# Fitting a minibinder to a PilZ domain-containing protein

How do we cover a protein surface where aromatic rings and exposed strand backbone lie right beside charged side chains? A partner has to bury the greasy parts while compensating the polar groups for any water it displaces. That is the problem posed by our target, a PilZ domain-containing protein from unclassified Elusimicrobiota.

Here is the target: MNLNSADSYIPAEIKTSLDLPPLWGRLGSLSPGEAELVSHFELPRGKVIALSFQLGRSAFEEIRARIKKVLRDEDGYYNYSLVFLDPAQAELLRAAIAGTLPPSV

And here is our starting minibinder, 85 residues long: MEPLRLSLEEQAKFLREYKRILERLAREAGIDSKVFLYLDPKKGTISVELDGKNYFFAIKEGEFNLETLKRKAEEIIELVKAERQ

Computed backbone of the complex, before any changes:
């Protein structure tokens, strides 16, 4: 699912620690098992983070993900490839993603 | 649009307050929705996700204060109310 648009983003809260305020970013793509996240905050490869965001009218809280890849693009944004760690959360995302797409024939 | 020169800590503080204001105003208006924000400091833009819709606007560094953010929050809530009619 590609989520980039010139006039629309999916904002995401990024929780990196229980004791720290959340950071922010936006989703560049989303599937039940993986996502791309864009942020100006530098986070290390291998770190586990918790994402919160809304897809359609469904809110998702603290979806656990590991950073697989970090790439700093030419504009200075950090692009993260994420894998989701909790299969139950991934299944909830699958249902929500299917509900936001037009039916295929 | 111009880059914001605010520190990341200042930006985070204002976003937390802006989220709180938006959630309060939405609740008072009977809109059952969480609020998610994205601030792009390099473009000086804010994206607001509320009630399944995304609202996008530019903000200059001199406008990045609580009174201005409160006024913009009120404007967004009025737009959401108009769209629910």
């Amino acid at each position: 699912m590609n989520l980039n648009s010139a006039d629309s983003y999916i904002p995401a809260e990024i929780k990196t620690s229980l004791d720290l305020p959340p950071l922010w970013g936006r989703l560049g793509s989303l599937s039940p098992g993986e996502a791309e996240l864009v942020s100006h905050f530098e986070l290390p490869r291998g770190k586990v983070i918790a994402l919160s965001f809304q897809l359609g009218r469904s809110a998702f809280e603290e979806i656990r993900a590991r950073i697989k890849k970090v790439l700093r693009d030419e504009d200075g944004y950090y692009n993260y490839s994420l894998v989701f760690l909790d299969p139950a959360q991934a299944e909830l995302l699958r249902a929500a993603i299917a509900g936001t797409l037009p039916p295929s024939v | 649009m111009e880059p914001l020169r605010l520190s990341l800590e200042e930006q985070a503080k204002f976003l937390r307050e802006y989220k709180r204001i938006l959630e309060r105003l939405a609740r008072e208006a009977g809109i059952d929705s969480k609020v998610f924000l994205y601030l792009d400091p390099k473009k000086g833009t804010i994206s607001v996700e509320l009630d399944g819709k995304n609202y996008f606007f530019a903000i200059k560094e001199g406008e990045f204060n609580l009174e201005t953010l409160k006024r913009k929050a009120e404007e967004i809530i009025e737009l959401v109310k108009a769209e629910r009619q």

Every structure and outcome we discuss is computed, and no binding has been measured. Mutations are always in the binder, and each variant is built on the running best and compared with it.

## 1. Leu37Ile, Glu49Ala and Leu50Phe

We begin with Leu37Ile in strand 1 and Glu49Ala and Leu50Phe in strand 2, which together give a large predicted gain. Ala49 sits against the target's Pro11 and Gln54, as glutamate did, while Ile37 and Phe50 only graze the target. Removing a charge beside a nonpolar proline plausibly helps, although we cannot separate the three effects. All three mutations carry forward into the running best.

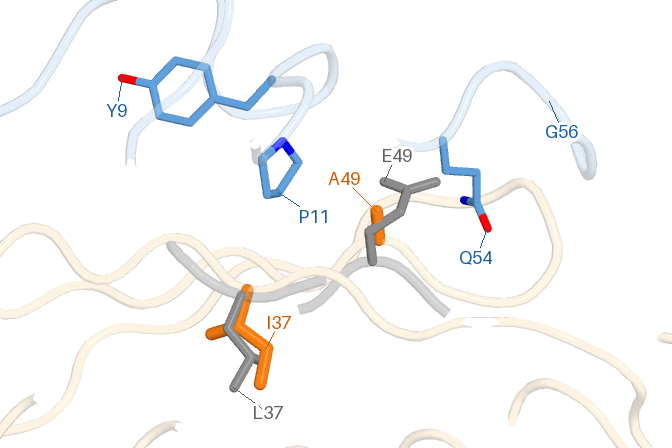
Glu49Ala and Leu37Ile, with old side chains in gray, new ones in orange, and target Tyr9, Pro11, Gln54 and Gly56 in blue. These views use one predicted model apiece and draw its polar contacts as dashes; the description keeps to bonds found in a majority of the models.

## 2. Phe36Tyr and Ala49Phe

With Phe36Tyr and Ala49Phe, predicted binding is weaker. Tyr36, in strand 1, adds a hydrogen bond to target Glu61 but gives up target Ala59. Phe49 meets the same target residues as alanine, Pro11 and Gln54, so its ring may simply crowd them. We keep neither mutation.

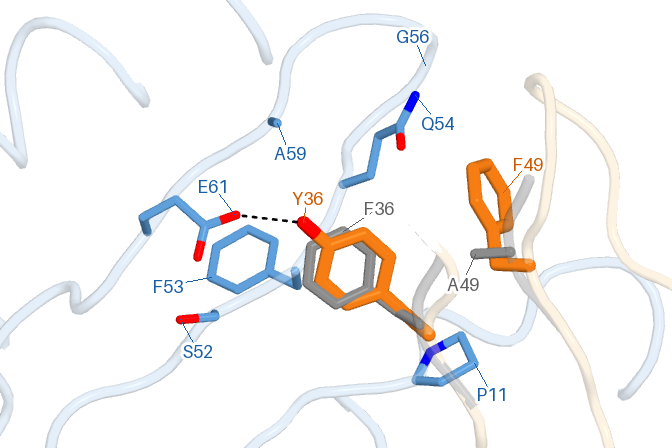
Phe36Tyr and Ala49Phe beside target Pro11, Gln54, Ala59 and Glu61.

## 3. Tyr38Gly and Leu39Glu

Tyr38Gly and Leu39Glu, neighbors in strand 1, are predicted to destabilize the complex greatly. Tyr38 spreads across the target's Tyr9, Pro11, Trp24, Gly25 and Arg26, a surface glycine cannot cover. Glu39 finds a hydrogen bond to target His40, but loses leucine's packing and backbone hydrogen bond with target Trp24. Either change could be costly, and the running best stands.

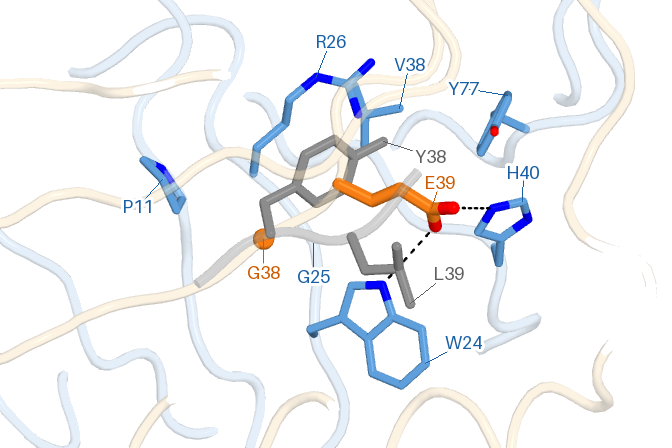
Tyr38Gly and Leu39Glu with target Pro11, Trp24, Arg26 and His40.

## 4. Leu39Ala and Phe50Ile

Pairing Leu39Ala with Phe50Ile brings a predicted loss. Ala39 retains both the contact and the backbone hydrogen bond with target Trp24, and position 50 still only brushes target Gln54. The contacts offer no clear explanation, though smaller side chains might support the binder's strands less well. Both mutations are dropped.

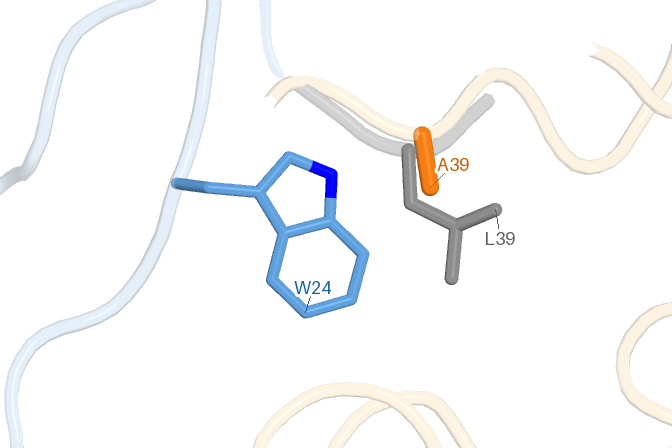
Leu39Ala next to target Trp24.

## 5. Lys19Arg, Ile37Leu and Tyr38Trp

The variant carrying Lys19Arg, Ile37Leu and Tyr38Trp is predicted to bind far more weakly. Arg19, in helix 1, preserves the salt bridge to target Glu13, and position 37 remains marginal. Trp38 loses target Tyr9, while binder Leu39 and Asp40 stop packing against target Trp24 and Tyr77, respectively. Perhaps the larger ring unseats this stretch of strand. Nothing carries forward.

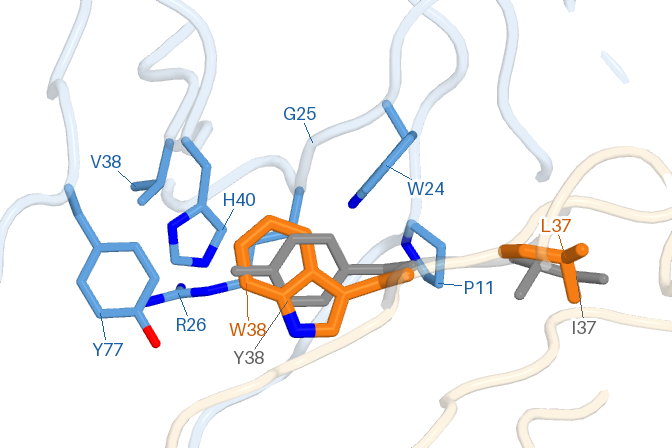
Tyr38Trp and Ile37Leu near target Pro11, Trp24, Arg26 and Tyr77.

## 6. Ala49Glu and Phe56Gln

Now take Ala49Glu with Phe56Gln: predicted binding is sharply reduced. Glutamate returns a charge to the surface formed by target Pro11 and Gln54. In strand 3, Gln56 loses phenylalanine's contact with target Ala6 and only skims target Tyr9. Both mutations replace a nonpolar group with one that is costly to pull out of water, a possible reason for the result. We leave them behind.

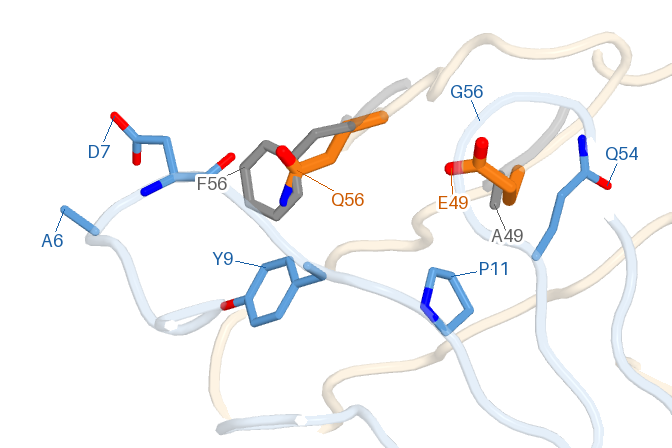
Ala49Glu and Phe56Gln with target Ala6, Tyr9, Pro11 and Gln54.

## 7. Tyr38Glu and Asp51Glu

Tyr38Glu and the loop mutation Asp51Glu are predicted to destabilize the complex. Glu38 forms a salt bridge with target Arg26 but lets go of target Tyr9. Glu51 keeps the bridge to target Arg57 and adds a backbone hydrogen bond to target Gln54. The new polar interactions apparently fail to make up for a lost aromatic face, and the running best holds.

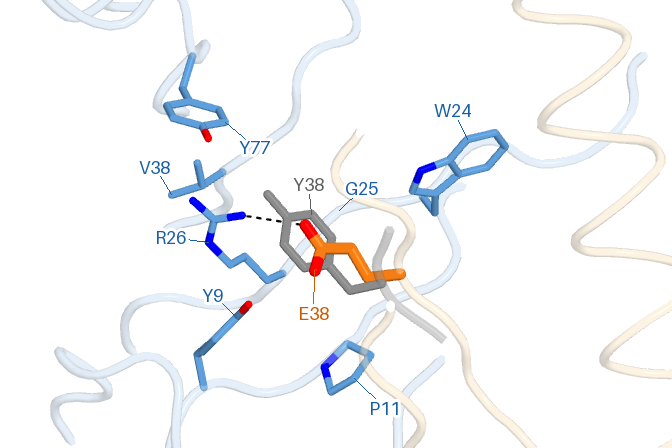
Tyr38Glu among target Tyr9, Pro11, Trp24 and Arg26.

## 8. Leu8Tyr and Pro41Leu

After Leu8Tyr and Pro41Leu, predicted binding is essentially unchanged. Tyr8, in helix 1, keeps target Phe41 and also reaches target Leu23 and Trp24. In the loop, Leu41 trades proline's packing against target His40 for a backbone hydrogen bond to it. Touching more of the target, then, need not improve a design. Neither mutation is adopted.

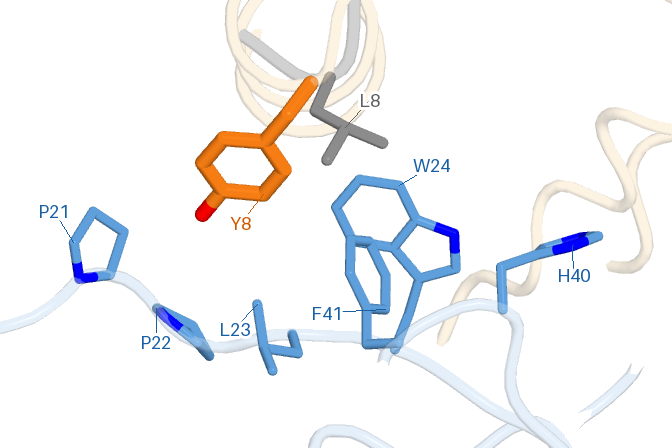
Leu8Tyr beside target Leu23, Trp24 and Phe41.

## 9. Asp40Tyr and Phe50Tyr

Asp40Tyr and Phe50Tyr produce a large predicted loss. Asp40, in strand 1, rests against target Tyr77 and hydrogen-bonds to it, whereas Tyr40 engages target Tyr9 and Arg26. Tyr50 gains a backbone hydrogen bond to target Gln54, but binder Leu39 loses both its backbone bond and its packing with target Trp24. A bulky residue at 40 may pull the strand out of place. We discard the pair.

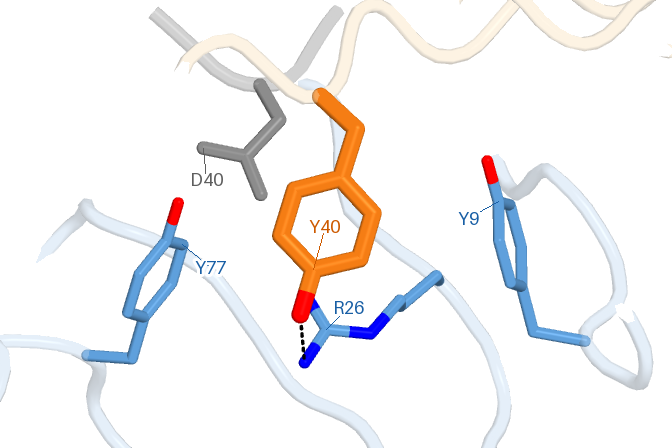
Asp40Tyr with target Tyr9, Arg26 and Tyr77.

## 10. Gln11Asp and Ala49Trp

With Gln11Asp and Ala49Trp, predicted binding is much weaker. In the running best, Gln11 of helix 1 lies against target Trp24, and Ala49 against target Pro11 and Gln54. This variant cannot be placed reliably on the target, so we have no new contacts to interpret. Misplaced charge and excess bulk are only guesses, and neither mutation is kept.

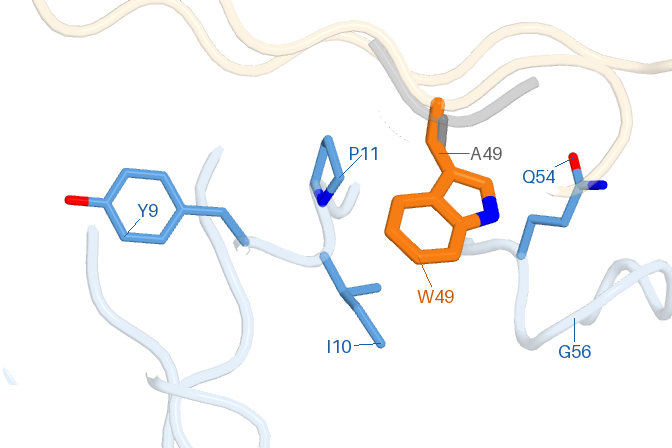
Ala49Trp with target Tyr9, Ile10, Pro11 and Gln54.

## 11. Phe36Met and Ser47Val

Phe36Met combined with Ser47Val is predicted to destabilize the complex severely. Met36 keeps most of phenylalanine's partners, losing target Ala59 while reaching target Ala12 and Glu13. Val47, in strand 2, settles against target Tyr9, which serine hardly met, and binder Ala49 loses target Gln54. A flexible chain may substitute poorly for a flat ring, but valine could share the blame. The running best stays.

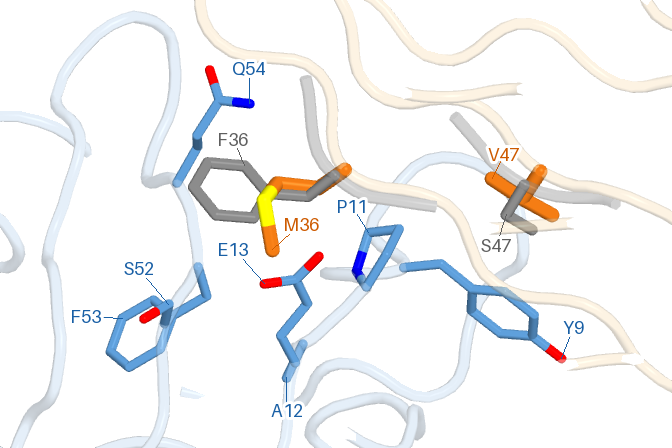
Phe36Met and Ser47Val near target Tyr9, Pro11, Glu13 and Gln54.

## 12. Leu39Ile and Lys42Met

Leu39Ile and Lys42Met leave predicted binding about the same. Ile39 preserves the packing and backbone hydrogen bond with target Trp24. In the loop, Met42 exchanges lysine's hydrogen bonds to the backbone of target Asp75 and Gly76 for broader packing, and removes a positive charge near target Arg72. These effects may cancel. We continue without either mutation.

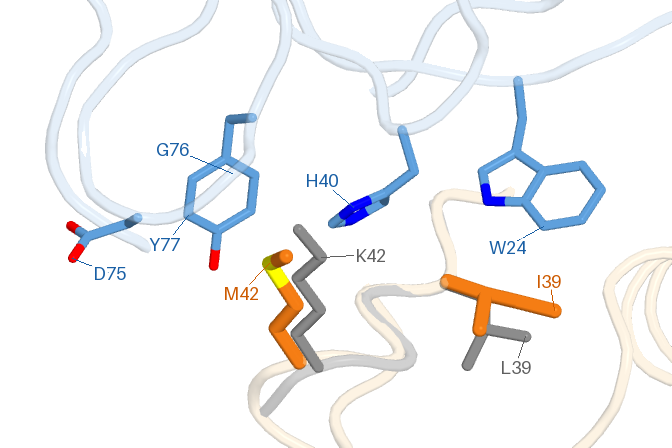
Lys42Met and Leu39Ile beside target Trp24, His40, Asp75, Gly76 and Tyr77.

## 13. Ile37Val, Asn54Ile and Thr68Ser

Given Ile37Val, Asn54Ile and Thr68Ser, the design is predicted to bind more weakly. Position 37 stays peripheral, and position 68, in helix 2, has no consistent target partner. The clearest change is in strand 3, where Ile54 touches target Pro11 but cannot reproduce asparagine's hydrogen bond to the backbone of target Tyr9. That missing bond may account for the result. All three are set aside.

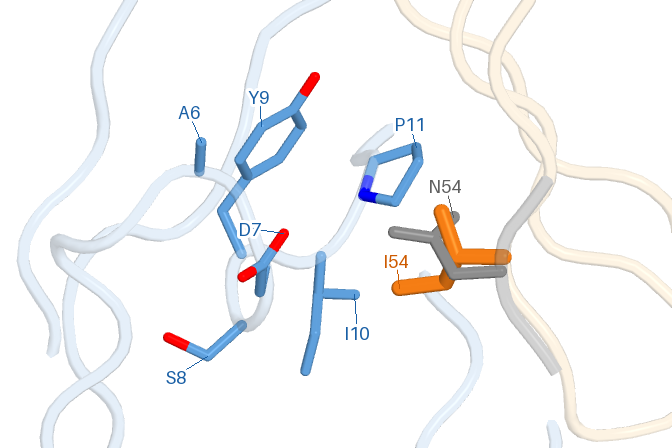
Asn54Ile alongside target Ser8, Tyr9, Ile10 and Pro11.

## 14. Lys34Gln, Tyr38Ile and Lys42Leu

For Lys34Gln, Tyr38Ile and Lys42Leu, we see a predicted loss. The loop residue Gln34 replaces a salt bridge to target Glu61 with a hydrogen bond, and Leu42 forfeits lysine's hydrogen bonds to the target backbone. Ile38 meets the same target residues as tyrosine, though a branched chain may fit them less closely than a ring. Any of these could matter, and none is retained.

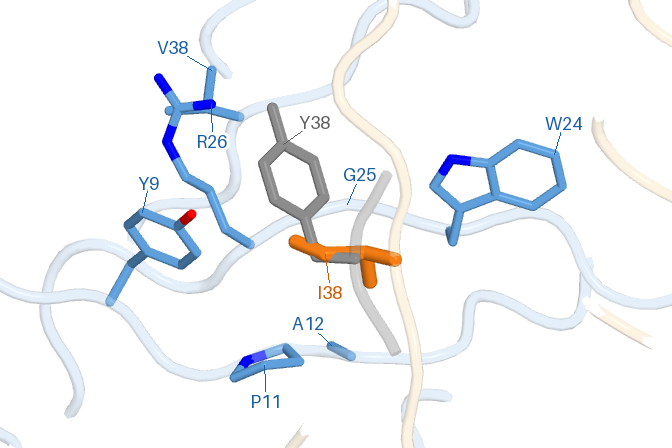
Tyr38Ile among target Tyr9, Pro11, Trp24, Gly25 and Arg26.

## 15. Ala12Arg and Phe50Ile

Ala12Arg with Phe50Ile gives no appreciable predicted gain or loss. Arg12, in helix 1, stays on target Trp24 and extends to target Pro21, hydrogen-bonding to its backbone. Ile50 remains at the fringe, and binder Lys42 loses its bond to target Asp75. The apparent tolerance of Phe50Ile points toward Leu39Ala as the trouble in variant 4, unless arginine masks a cost here. The running best is unchanged.

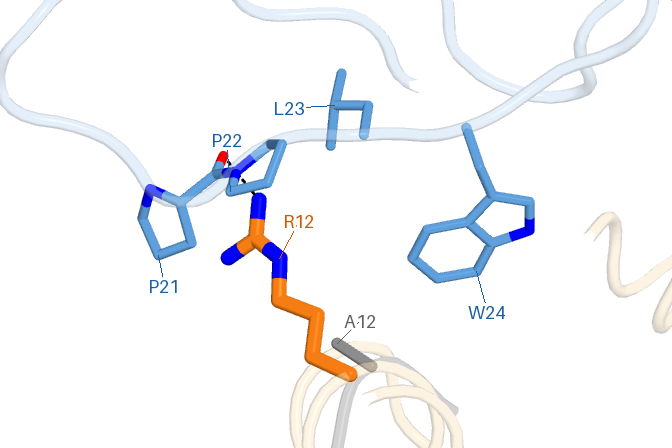
Ala12Arg next to target Pro21, Pro22, Leu23 and Trp24.

## 16. Ala12Glu, Ala49Trp and Asn54Ser

When Ala12Glu, Ala49Trp and Asn54Ser come together, predicted binding is greatly reduced. Glu12 places a charge against target Trp24. Trp49 spreads onto target Tyr9 and Ile10 and hydrogen-bonds to that tyrosine's backbone, while Ser54 loses asparagine's bond there. Binder Lys34 and Phe36 both leave target Ala59, suggesting that the added bulk shifts the binder's sheet. We take none of these forward.

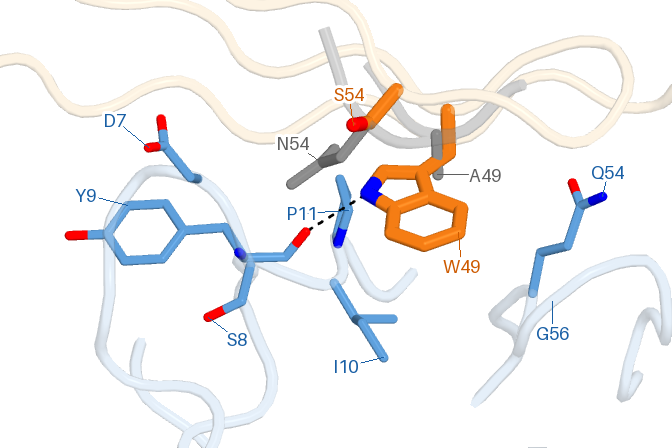
Ala49Trp and Asn54Ser with target Asp7, Tyr9, Ile10, Pro11 and Gln54.

## 17. Met1Gly and Leu15Met

With Met1Gly and Leu15Met, predicted binding is improved. Position 1 has no lasting contact with the target in either form, and Met15, in helix 1, lies against target Trp24 just as leucine did. Methionine's flexibility and polarizable sulfur may suit the indole ring, but the contacts do not settle the cause. Both mutations enter the running best.

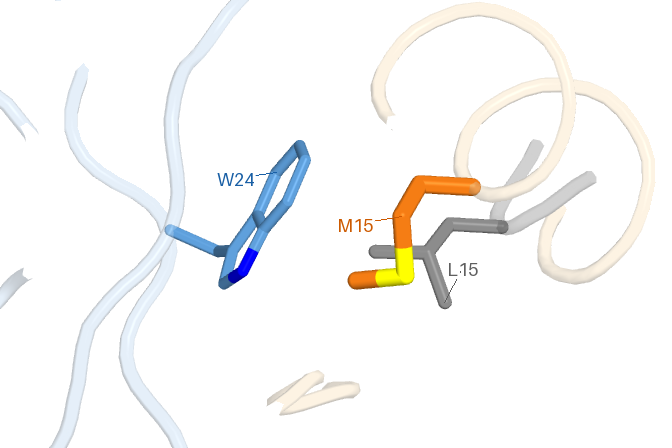
Leu15Met against target Trp24.

## What this target wants from a binder

Variant 17 is the best design overall. It carries Met1Gly, Leu15Met, Leu37Ile, Glu49Ala and Leu50Phe, has a confidently modelled interface, and is predicted to bind far more tightly than the start.

Its sequence is: GEPLRLSLEEQAKFMREYKRILERLAREAGIDSKVFIYLDPKKGTISVAFDGKNYFFAIKEGEFNLETLKRKAEEIIELVKAERQ

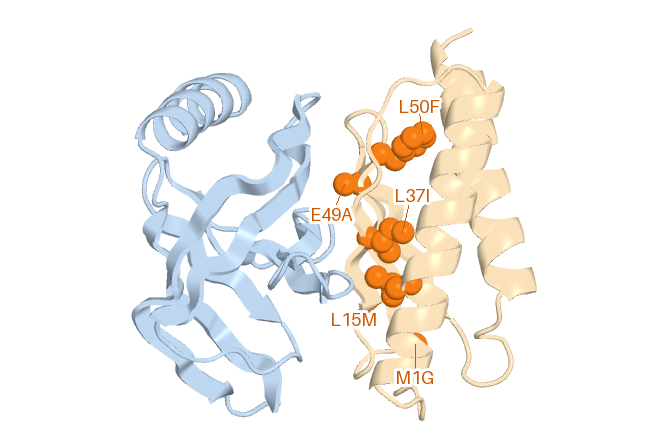
The whole final complex, with the target in pale blue, the binder in pale orange, and side chains that differ from the start as orange spheres.

Because every variant combines mutations, our lessons about single positions are inferences. The predictions favor an interface built around binder strand 1, with Phe36 over target Pro11 and Ser52 through Gln54, and Tyr38 spanning target Tyr9, Pro11 and Trp24 through Arg26. Leucine or isoleucine suits binder position 39, whose backbone bonds to target Trp24. Helix 1 covers that same tryptophan with binder Gln11, Ala12 and Met15, while position 49 does best with a small, uncharged alanine.

Around this center, the favored design pairs binder Lys19 with target Glu13, binder Lys34 with target Glu61, binder Asp40 with target Tyr77, and binder Asn54 with the backbone of target Tyr9. Binder positions 8, 41 and 42 appear more forgiving. The predictions argue against replacing the rings at 36 and 38, adding bulk or charge at 49, or enlarging 40, even when the replacement makes new contacts of its own.